# Supplementary Note: Sequential Edits to an Antibody Fv against a KEOPS Complex Subunit

The target was a KEOPS complex subunit from Thermoplasmatales archaeon SG8-52-4.

Target sequence: MKSFQNRWGEIMDFKCDIIIEFDTDEKVKNVKKSIEVDNFDFVTLKVIGKKLEAHIKAKSISSLLHTLDDYLACISIASNIVD

Starting design (antibody Fv; H: heavy chain, L: light chain, each numbered sequentially): VH: EVQLVESGGGLVQPGGSLRLSCAASGFTFLFRKMNWVRQAPGKGLEWVGFIRPEARGDTTEYSTSVKGRFTISRDNSKNTLYLQMNSLRAEDTAVYYCARYPLYAGFLFWGQGTLVTVSS VL: DIQMTQSPSSLSASVGDRVTITCRASSSLAAVHWYQQKPGKAPKLLIYDIVSLQSGVPSRFSGSGSGTDYTLTISSLQPEDFATYYCQQSLFYVSTFGQGTKLEIK

The two are predicted to dock like this:
Amino acid sequence: MKSFQNRWGEIMDFKCDIIIEFDTDEKVKNVKKSIEVDNFDFVTLKVIGKKLEAHIKAKSISSLLHTLDDYLACISIASNIVD
Amino acid sequence: EVQLVESGGGLVQPGGSLRLSCAASGFTFLFRKMNWVRQAPGKGLEWVGFIRPEARGDTTEYSTSVKGRFTISRDNSKNTLYLQMNSLRAEDTAVYYCARYPLYAGFLFWGQGTLVTVSS
Amino acid sequence: DIQMTQSPSSLSASVGDRVTITCRASSSLAAVHWYQQKPGKAPKLLIYDIVSLQSGVPSRFSGSGSGTDYTLTISSLQPEDFATYYCQQSLFYVSTFGQGTKLEIK
């Protein structure tokens, strides 16, 4: 199978947007704060009310999957530690 | 400021065992997959395996060359990654690196390595 | 097991030359990364996820991909670029390196 490219030959972006809703605004803010320490330009996080939005881009499916896997693991840990 | 420091390498006879350690600092170790990569003298890089974070059950994956003989584990209270090597063979002679994926890609962070020599 | 085929095994070049190293991945779904390694040192990440330049890496390094073929290009070789280069594919849970390309001064 050929690499994923658009009609102009550019390597395609793969995007994943994921929204997780928590019980309170305070919980969302605390979860975001705890995971941001190691977060760089690869996951864009936004808080809207009780929701944490994550926007992920990658140039390959495997990179997208790795990033998503790591993000969800961080969320799971942070949600269990933070009130 | 991310640091990875391997230790525990040395000379061991074929059939023997050795445990390597990797002390980690400068990041939230609890959250991260951790990997072992090795390089035989004068040879290329070979991925050995990884361990997932506790949130993913500390599950492991191995290259076929070491599966069944090597075990990766972690101690999150000590920020330490381990490689237990059993039934060692001459072809396991290598510098062993611990390495960390960032959230997105490739091995950005590497230790300086620890040498394991398997010889009679 | 997955394979990552890298060529050439070695290459002689002069300062100022344009250099291209290629790898073939087992799938177009793979993440592909490039590393530089100097003797006695751990590898250094140059290019991640096919095309992305790692922070602090000179812009003369670039990556590209077409089908399952991936390239690392050095546009104008500098004295500090003489090293061994590795590609790496990551496909799901499995990671595999190419055998390496030793870049030597002509």
């Amino acid at each position: 199978m050929k690499s994923f490219q658009n009609r102009w030959g550019e390597i395609m972006d793969f995007k994943c947007d994921i929204i997780i809703e928590f019980d309170t605004d305070e919980k969302v803010k605390n979860v975001k704060k705890s995971i941001e320490v190691d977060n760089f330009d690869f996951v864009t996080l936004k808080v809207i009310g009780k929701k944490l939005e994550a926007h992920i881009k990658a140039k390959s499916i495997s990179s997208l999957l790795h990033t998503l896997d790591d993000y969800l693991a961080c969320i799971s840990i942070a949600s269990n530690i933070v009130d | 400021e991310v640091q990875l420091v391997e230790s525990g390498g040395g000379l061991v006879q074929p059939g023997g065992s050795l445990r390597l350690s990797c002390a980690a600092s400068g990041f939230t170790f609890l959250f991260r997959k951790m990997n072992w990569v090795r390089q035989a003298p004068g040879k290329g890089l070979e991925w050995v395996g990884f361990i997932r974070p506790e949130a993913r059950g500390d599950t492991t994956e191995y290259s076929t060359s070491v599966k069944g003989r090597f075990t990766i584990s972690r101690d999150n209270s000590k920020n330490t990654l381990y490689l237990q090597m059993n039934s060692l063979r001459a072809e396991d002679t290598a510098v062993y690196y611990c390495a960390r994926y960032p959230l997105y890609a490739g091995f950005l962070f590497w230790g300086q390595g620890t040498l394991v020599t398997v010889s009679s | 097991d997955i394979q990552m085929t890298q060529s050439p095994s070695s290459l002689s070049a002069s300062v100022g030359d344009r250099v291209t190293i290629t790898c073939r991945a087992s799938s177009s779904l793979a993440a592909v990364h490039w590393y530089q390694q100097k003797p006695g040192k751990a590898p250094k990440l140059l290019i991640y996820d096919i095309v992305s330049l790692q922070s602090g890496v000179p812009s003369r390094f670039s990556g590209s991909g077409s089908g399952t073929d991936y390239t690392l290009t050095i546009s104008s070789l500098q004295p500090e670029d003489f090293a061994t280069y590795y590609c790496q594919q990551s496909l799901f849970y499995v990671s595999t390196f190419g055998q390496g390309t030793k870049l030597e001064i002509k």

The structures and binding effects reported here all come from computation; none was measured.

## H:P53V/H:Y104F/L:D49G

Scoring H:P53V/H:Y104F/L:D49G suggested much poorer predicted binding to the target than the starting design, which was the first parent. In that parent, H:Pro53 (CDR-H2) only came near target Ala73, and H:Tyr104 (CDR-H3) packed against target Phe42. L:Asp49 (CDR-L2) did more: its side chain hydrogen-bonded to the backbone of target Lys59 and Ser60 and to the side chains of Ser60 and Ser63. The mutant gave no reliably placed interface, so no new contacts can be read from it. Glycine has no side chain to replace those hydrogen bonds, which may have contributed, but the three swaps came together and cannot be separated. The parent was kept.

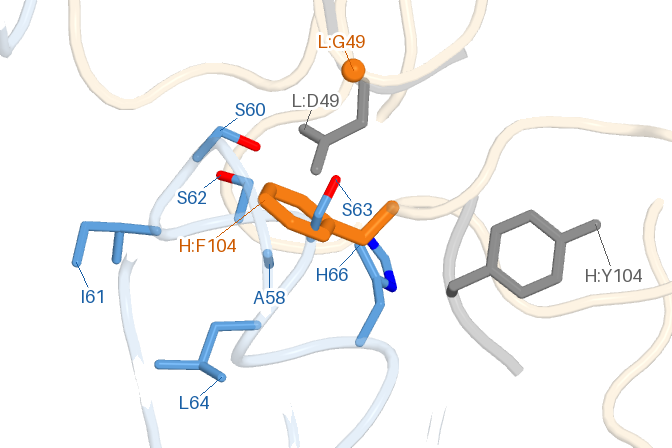
Close-up of H:Y104F and L:D49G, laid onto the earlier design's pose, with the old side chains gray, the new ones orange and target residues, including Ser60, Ser63 and His66, blue. Throughout, dashed lines are the polar contacts of just the one model drawn; the text follows the consensus of the predictions, so the two can differ.

## L:Y48F

L:Y48F was evaluated for its effect on binding to the target, and the predicted call was neutral. L:Tyr48, a light-chain framework residue, packed on target Phe42, and phenylalanine did the same. The swap removed only a hydroxyl, which made no listed hydrogen bond to the target, so aromatic packing was probably what mattered here. Elsewhere, H:Tyr104 gained packing on target Thr67, and L:Gly67 lost a backbone hydrogen bond to target Ser3. The parent was unchanged.

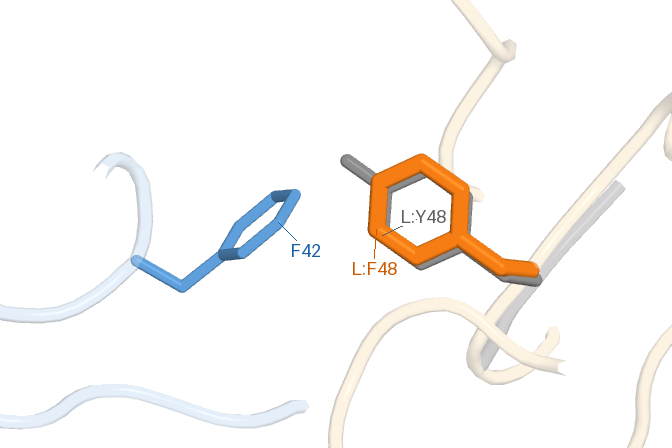
Close-up of L:Y48F with target Phe42.

## H:P102N

I'd call H:P102N a predicted winner for binding the target, by a plain margin. H:Pro102, in CDR-H3, had sat near target Asp70 without real packing; H:Asn102 sat just as loosely near target His66. The larger changes were around it. H:Arg56 gained a side-chain hydrogen bond to the backbone of target Asp69, while H:Leu103 gained packing on target Phe40 and a backbone hydrogen bond to His66. Against that, the light chain lost hydrogen bonds from L:Gly67 to Ser3 and from L:Ser90 and L:Phe92 to His66. The new side chain's own contacts do not explain the gain; the extra contacts of neighbouring H:Leu103 are one possible reason. H:Asn102 was carried forward in the new parent.

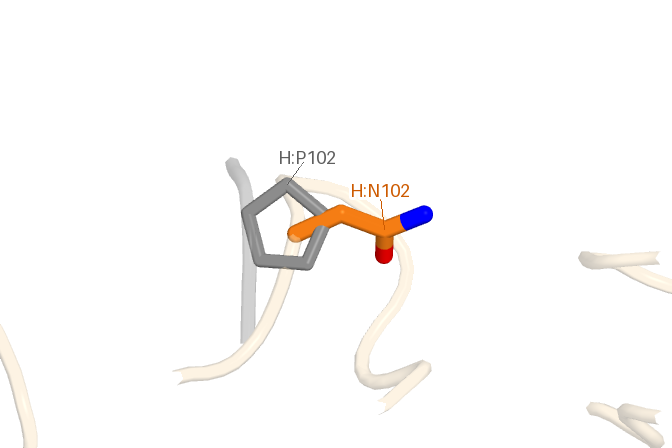
Close-up of H:P102N, with no target residue close enough to be drawn.

## L:L91F

The L:L91F mutant was predicted to bind the target about as well as the parent. L:Leu91, in CDR-L3, lay near target Ser62 without packing closely, and the larger phenylalanine did no more. In the heavy chain, H:Lys33 lost a salt bridge with target Asp70, and H:Leu103 lost packing on Phe40 and a backbone-to-backbone hydrogen bond with Thr67. The position probably has little influence because neither side chain engaged the target closely. The parent stayed as it was.

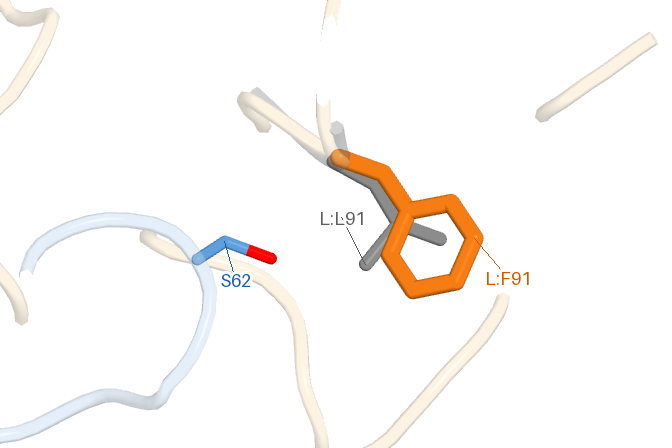
Close-up of L:L91F with target Ser62.

## L:V51D

With L:V51D in place, the binder appeared, by prediction, to underperform the parent. L:Val51, in CDR-L2, packed on target Lys59. Aspartate exchanged that packing for a salt bridge with the same lysine, an apparently sensible pairing of opposite charges. Meanwhile, L:Asp49 lost its hydrogen bond to the backbone of target Ser60, and L:Phe92 lost its packing on Leu65, although L:Ser90 gained a backbone hydrogen bond to Ser62. A likely reason is that the new charge pair did not repay the cost of drawing a charged side chain out of water. The parent kept valine.

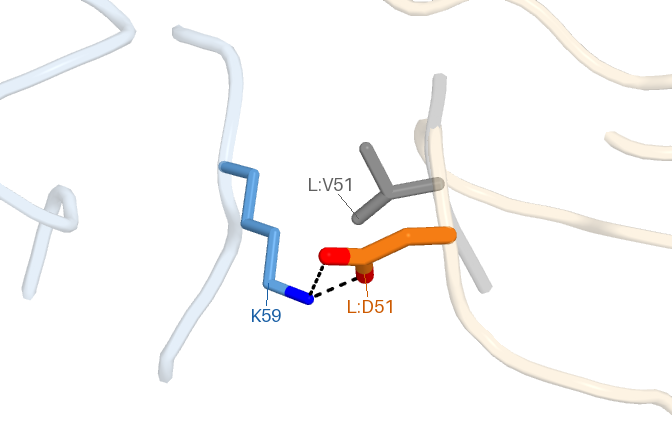
Close-up of L:V51D with target Lys59.

## H:R32K/H:R56M/H:Y101I

Scoring H:R32K/H:R56M/H:Y101I suggested poorer predicted binding to the target. In the parent, H:Arg32 (CDR-H1) formed salt bridges with target Asp38 and Asp70, H:Arg56 (CDR-H2) formed one with Asp69 and also hydrogen-bonded to its backbone, and H:Tyr101 (CDR-H3) packed on His66. In the mutant, H:Lys32 was merely near Asp38, H:Met56 kept only the packing on Ala73, and H:Ile101 only approached His66 and Asp70. New hydrogen bonds from H:Lys33 and L:Ser90 to His66 did not make up the difference. Weaker charge pairing with the target's aspartates probably contributed, but the share of each swap is unknown. The parent was retained.

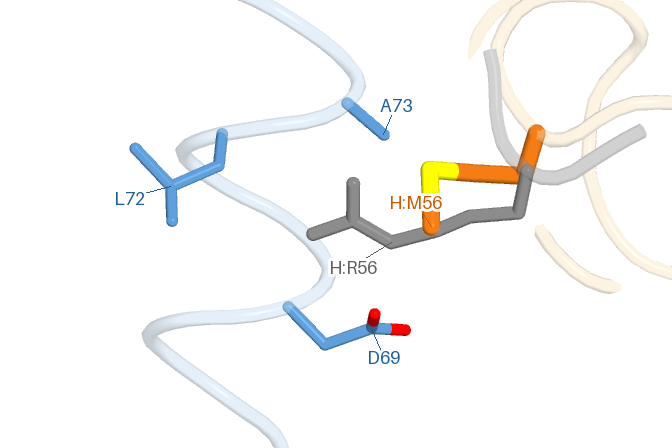
Close-up of H:R56M with target Asp69, Leu72 and Ala73.

## H:L103S

H:L103S was evaluated for its effect on binding to the target, and the predicted call was favorable, by a plain margin. H:Leu103, in CDR-H3, packed on target Phe40, Phe42, Thr67 and Asp70, while its backbone hydrogen-bonded to His66 and Thr67. The much smaller serine kept the packing on Phe42 and Thr67 and every one of those backbone hydrogen bonds, but gave up contact with Phe40 and Asp70. Less packing would not ordinarily be expected to help, so the contacts leave this predicted gain unexplained. H:Ser103 joined H:Asn102 in the new parent.

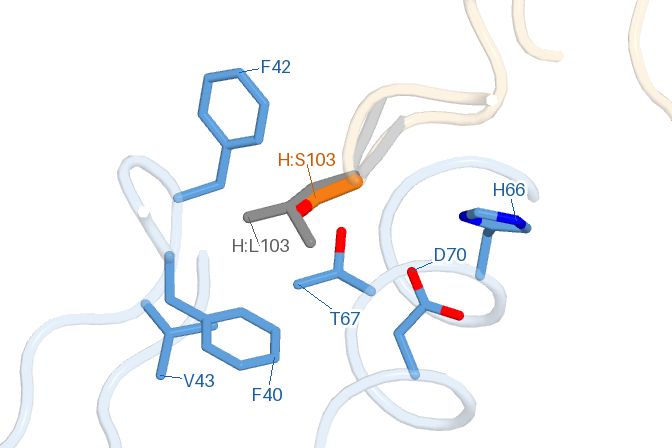
Close-up of H:L103S with target residues including Phe40, Phe42, Thr67 and Asp70.

## L:V51D, beside H:Asn102 and H:Ser103

I'd call L:V51D, now retried in the newer parent, a predicted loser for binding the target. This time aspartate kept some packing on target Lys59 as well as forming the salt bridge, and L:Ala31 gained a backbone hydrogen bond to Ser60. On the heavy chain, H:Lys33 lost its salt bridge with Asp70, and H:Tyr104 lost a backbone hydrogen bond to Ser63 and packing on Thr67. The earlier inference still fits: the added charge probably cost more than its pairing with lysine returned. The parent again kept valine.

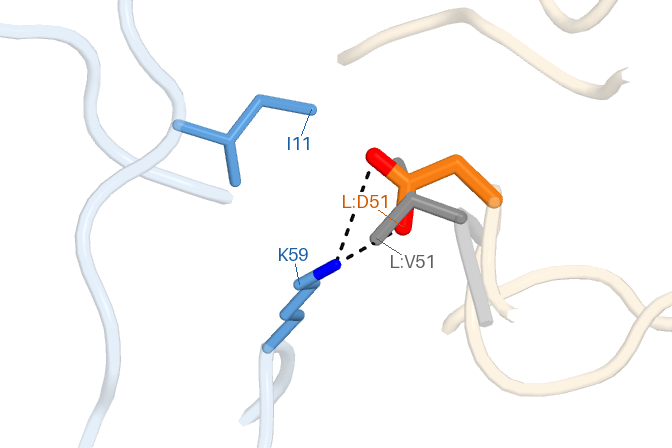
Close-up of L:V51D with target Ile11 and Lys59.

## H:L30I

The H:L30I mutant was predicted to bind the target about as well as the parent. H:Leu30, in CDR-H1, packed on target Ile77, and isoleucine packed on the same residue. The two side chains are equal in size and similarly greasy, which probably accounts for the result. H:Lys33 lost its salt bridge with target Asp70, with no clear predicted penalty. The parent was unchanged.

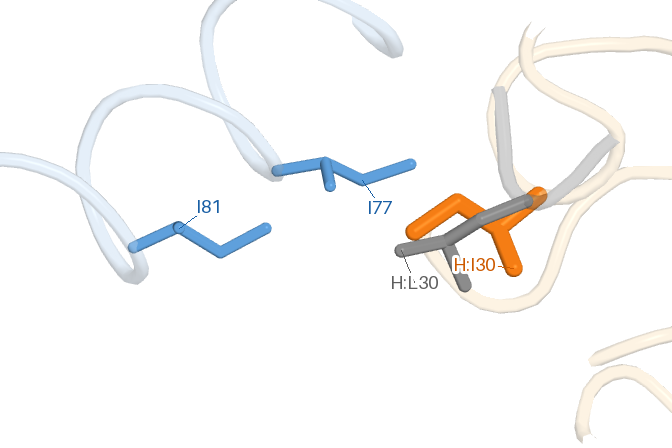
Close-up of H:L30I with target Ile77 and Ile81.

## H:F27R/H:Y104M/L:D49V

With H:F27R/H:Y104M/L:D49V in place, the binder appeared, by prediction, to fall far short of the parent. H:Phe27 (CDR-H1) had only skirted target Asp38. H:Tyr104 packed on Phe42, Ala58, Ser63 and Thr67, with its side chain hydrogen-bonded to the backbone of Lys57. L:Asp49 still held its hydrogen bonds to Lys59, Ser60 and Ser63. The model could not settle on a dependable interface for the mutant. Methionine and valine cannot replace the side-chain hydrogen bonds of tyrosine and aspartate, a plausible contributor, but the result belongs to the three swaps jointly. The parent stayed in place.

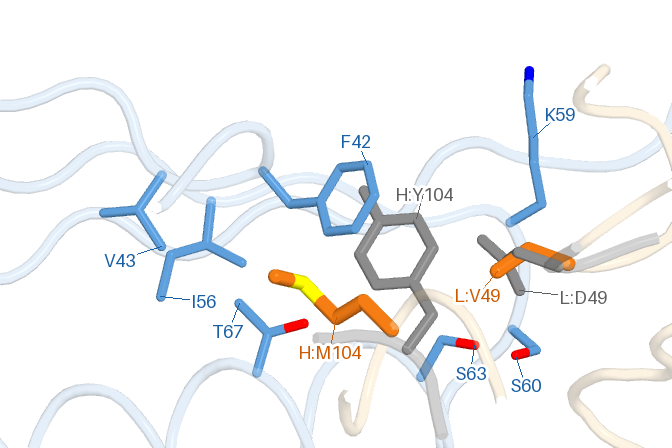
Close-up of H:Y104M and L:D49V, laid onto the earlier design's pose, with target residues including Phe42, Lys59, Ser60 and Ser63.

## H:Y104N

Scoring H:Y104N suggested essentially unchanged predicted binding to the target. Asparagine lost tyrosine's packing on target Ala58 and Thr67 but still packed on Phe42 and Ser63. Its side chain kept the hydrogen bond to the backbone of Lys57 and added one to Thr67. H:Ser103 gained hydrogen bonds to Asp70, while H:Arg32 and H:Lys33 lost salt bridges with Asp38 and Asp69. Polar contacts probably offset the smaller packing surface. The parent kept tyrosine.

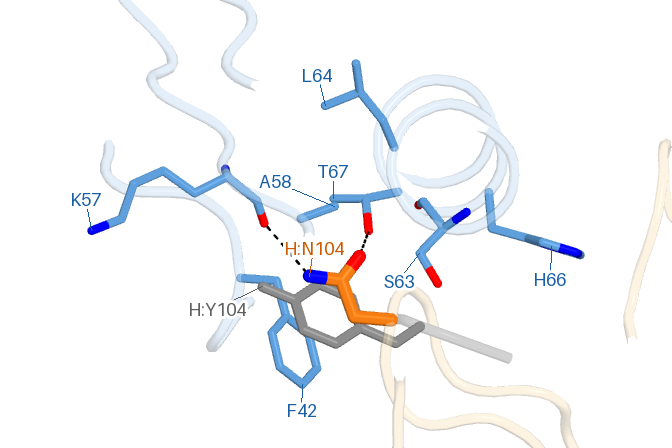
Close-up of H:Y104N with target residues including Phe42, Lys57, Ser63 and Thr67.

## H:T28I

H:T28I was evaluated for its effect on binding to the target, and the predicted call was neutral. H:Thr28, in CDR-H1, hydrogen-bonded to target Asp38 through both its side chain and its backbone. Isoleucine kept the backbone bond, lost the side-chain one, and packed on Val37 and Asp38 instead. The greasy contact probably balanced the lost polar one. The parent was not changed.

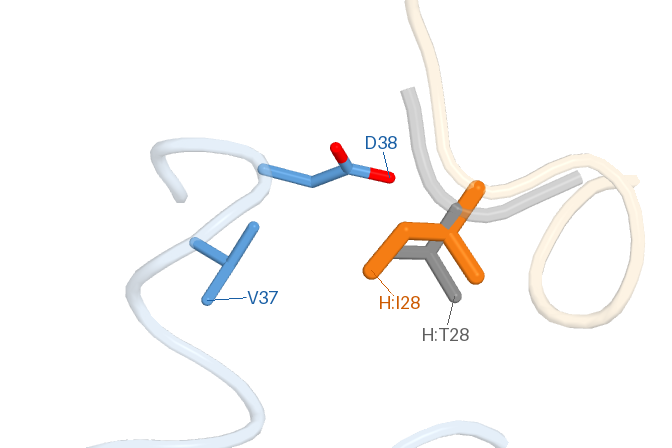
Close-up of H:T28I with target Val37 and Asp38.

## H:P53T/H:S103M/H:Y104K

I'd call H:P53T/H:S103M/H:Y104K a predicted winner for binding the target, by a plain margin. H:Thr53 still only grazed the target, near Ala73 and Ile77. H:Met103 made many more contacts than serine, packing on Phe40, Phe42, Val43, Thr67, Asp70 and Tyr71, with its backbone hydrogen bonds to His66 and Thr67 intact. H:Lys104 packed on Phe42 and Ser63, kept the side-chain hydrogen bond to the backbone of Lys57, and added one to Thr67. H:Arg32 lost its salt bridges with Asp38 and Asp70. Methionine's broader greasy contact may have helped, though the swaps were not tested apart. All three entered the new parent, alongside H:Asn102.

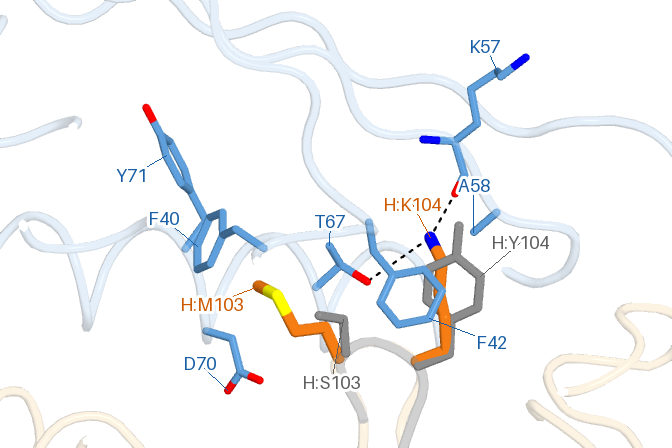
Close-up of H:S103M and H:Y104K with target residues including Phe40, Phe42, Lys57, Thr67 and Tyr71.

## L:L91I

The L:L91I mutant was predicted to bind the target about as well as the parent. Isoleucine, like leucine, stayed near target Ser62 without packing on it. L:Tyr93 gained packing on Asp69, with no clear predicted benefit. As with phenylalanine, the likely reason is that this side chain touches the target too little to matter much. The parent kept leucine.

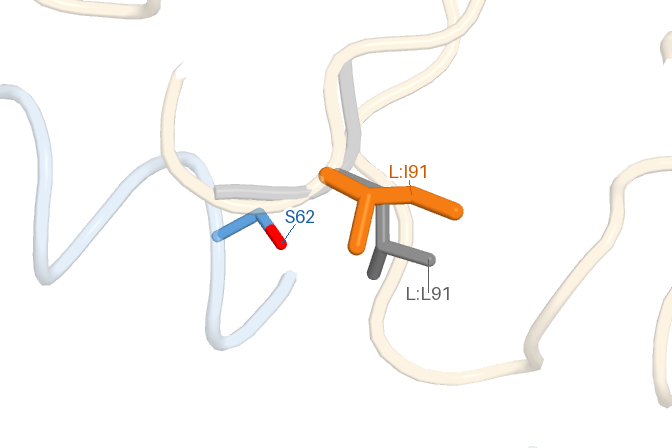
Close-up of L:L91I with target Ser62.

## H:F31R/L:A30G/L:I50L

With H:F31R/L:A30G/L:I50L in place, the binder appeared, by prediction, to underperform the parent by a large margin. H:Phe31 (CDR-H1) had packed on target Ile35, Cys74 and Ile77. Arginine gained hydrogen bonds to Ser34 and a salt bridge with Asp38, but lost Ile35. L:Ile50 (CDR-L2) had packed on Ile11 and Lys59; leucine only neared Lys59 and Ser60. L:Gly30 (CDR-L1) stayed near Ser60 and Ser62, as alanine had, while neighbouring L:Leu29 lost packing on Ile61 and a backbone hydrogen bond to Ser62. Placing a charge against greasy residues was probably costly, but the swaps cannot be ranked. The parent was kept.

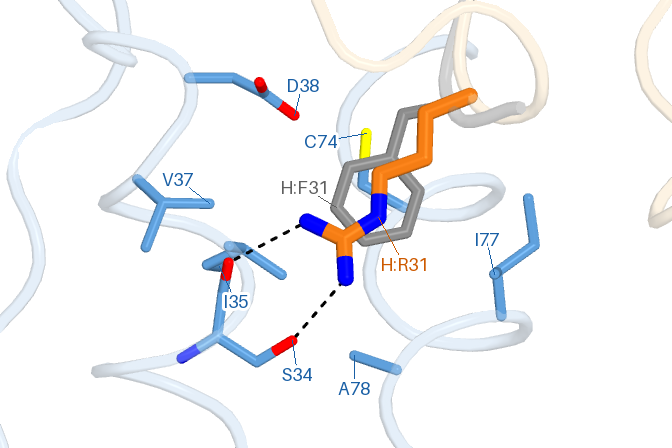
Close-up of H:F31R with target residues including Ser34, Ile35, Asp38, Cys74 and Ile77.

## H:T28K/H:K104Y/L:A30G

Scoring H:T28K/H:K104Y/L:A30G suggested poorer predicted binding to the target. H:Lys28 hydrogen-bonded to the backbone of target Ser34 and packed on Val37 and Asp38. H:Tyr104 regained packing on Ala58 but lost lysine's hydrogen bond to Thr67 and the backbone one to Ser63. L:Gly30 again sat near Ser60 and Ser62, and L:Leu29 again lost its packing on Ile61 and a backbone hydrogen bond to Ser62. Those losses accompanied L:A30G in both mutants that carried it, so it is a suspect, though never an isolated one. The parent remained unchanged.

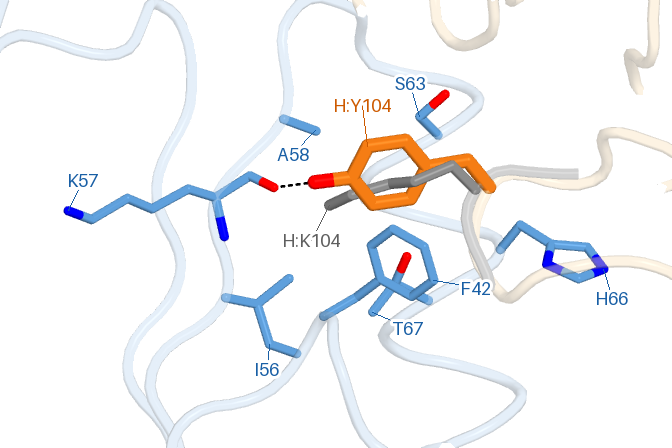
Close-up of H:K104Y with target residues including Phe42, Lys57, Ala58, Ser63 and Thr67.

## Final design

The last parent was the best design overall, carrying H:P53T, H:P102N, H:L103M and H:Y104K relative to the start. It was predicted to bind far better than the starting design.

Final sequence: VH: EVQLVESGGGLVQPGGSLRLSCAASGFTFLFRKMNWVRQAPGKGLEWVGFIRTEARGDTTEYSTSVKGRFTISRDNSKNTLYLQMNSLRAEDTAVYYCARYNMKAGFLFWGQGTLVTVSS VL: DIQMTQSPSSLSASVGDRVTITCRASSSLAAVHWYQQKPGKAPKLLIYDIVSLQSGVPSRFSGSGSGTDYTLTISSLQPEDFATYYCQQSLFYVSTFGQGTKLEIK

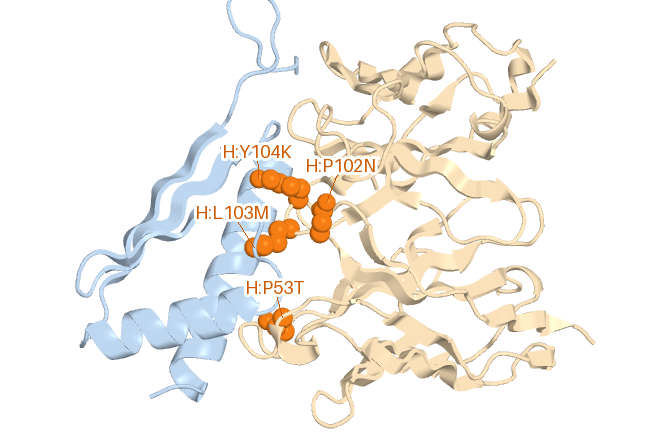
The whole final complex, with the target pale blue, the binder pale orange and the side chains that differ from the start shown as orange spheres.

## What this target wants from a binder

The predictions favor a CDR-H3 that engages target Phe40, Phe42, His66 and Thr67. At H:103, the backbone hydrogen bonds to His66 and Thr67 persisted with leucine, serine and methionine; serine alone was predicted to beat leucine, and methionine arrived in a better triple. At H:104, a side chain that can hydrogen-bond to the backbone of Lys57 is favored: asparagine matched tyrosine, and lysine came with a predicted improvement. Asparagine at H:102 is favored over proline, for reasons the contacts leave open.

H:Phe31 and H:Leu30 suit the greasy surface around Ile35, Cys74 and Ile77, where isoleucine served equally well at H:30. Basic residues at H:33 and H:56 suit Asp69 and Asp70, though individual salt bridges came and went without a matching change in predicted binding.

On the light chain, L:Asp49 is best left alone: both mutants that replaced it were predicted to do far worse, albeit alongside other swaps. L:51 should stay greasy, since aspartate was predicted to be worse both times despite pairing with Lys59. Glycine at L:30 is best avoided, with the same caution about combined swaps. L:48 seems to need its aromatic ring but not its hydroxyl, and L:91 tolerates leucine, isoleucine or phenylalanine, so the swaps tried at these two positions offered no predicted gain.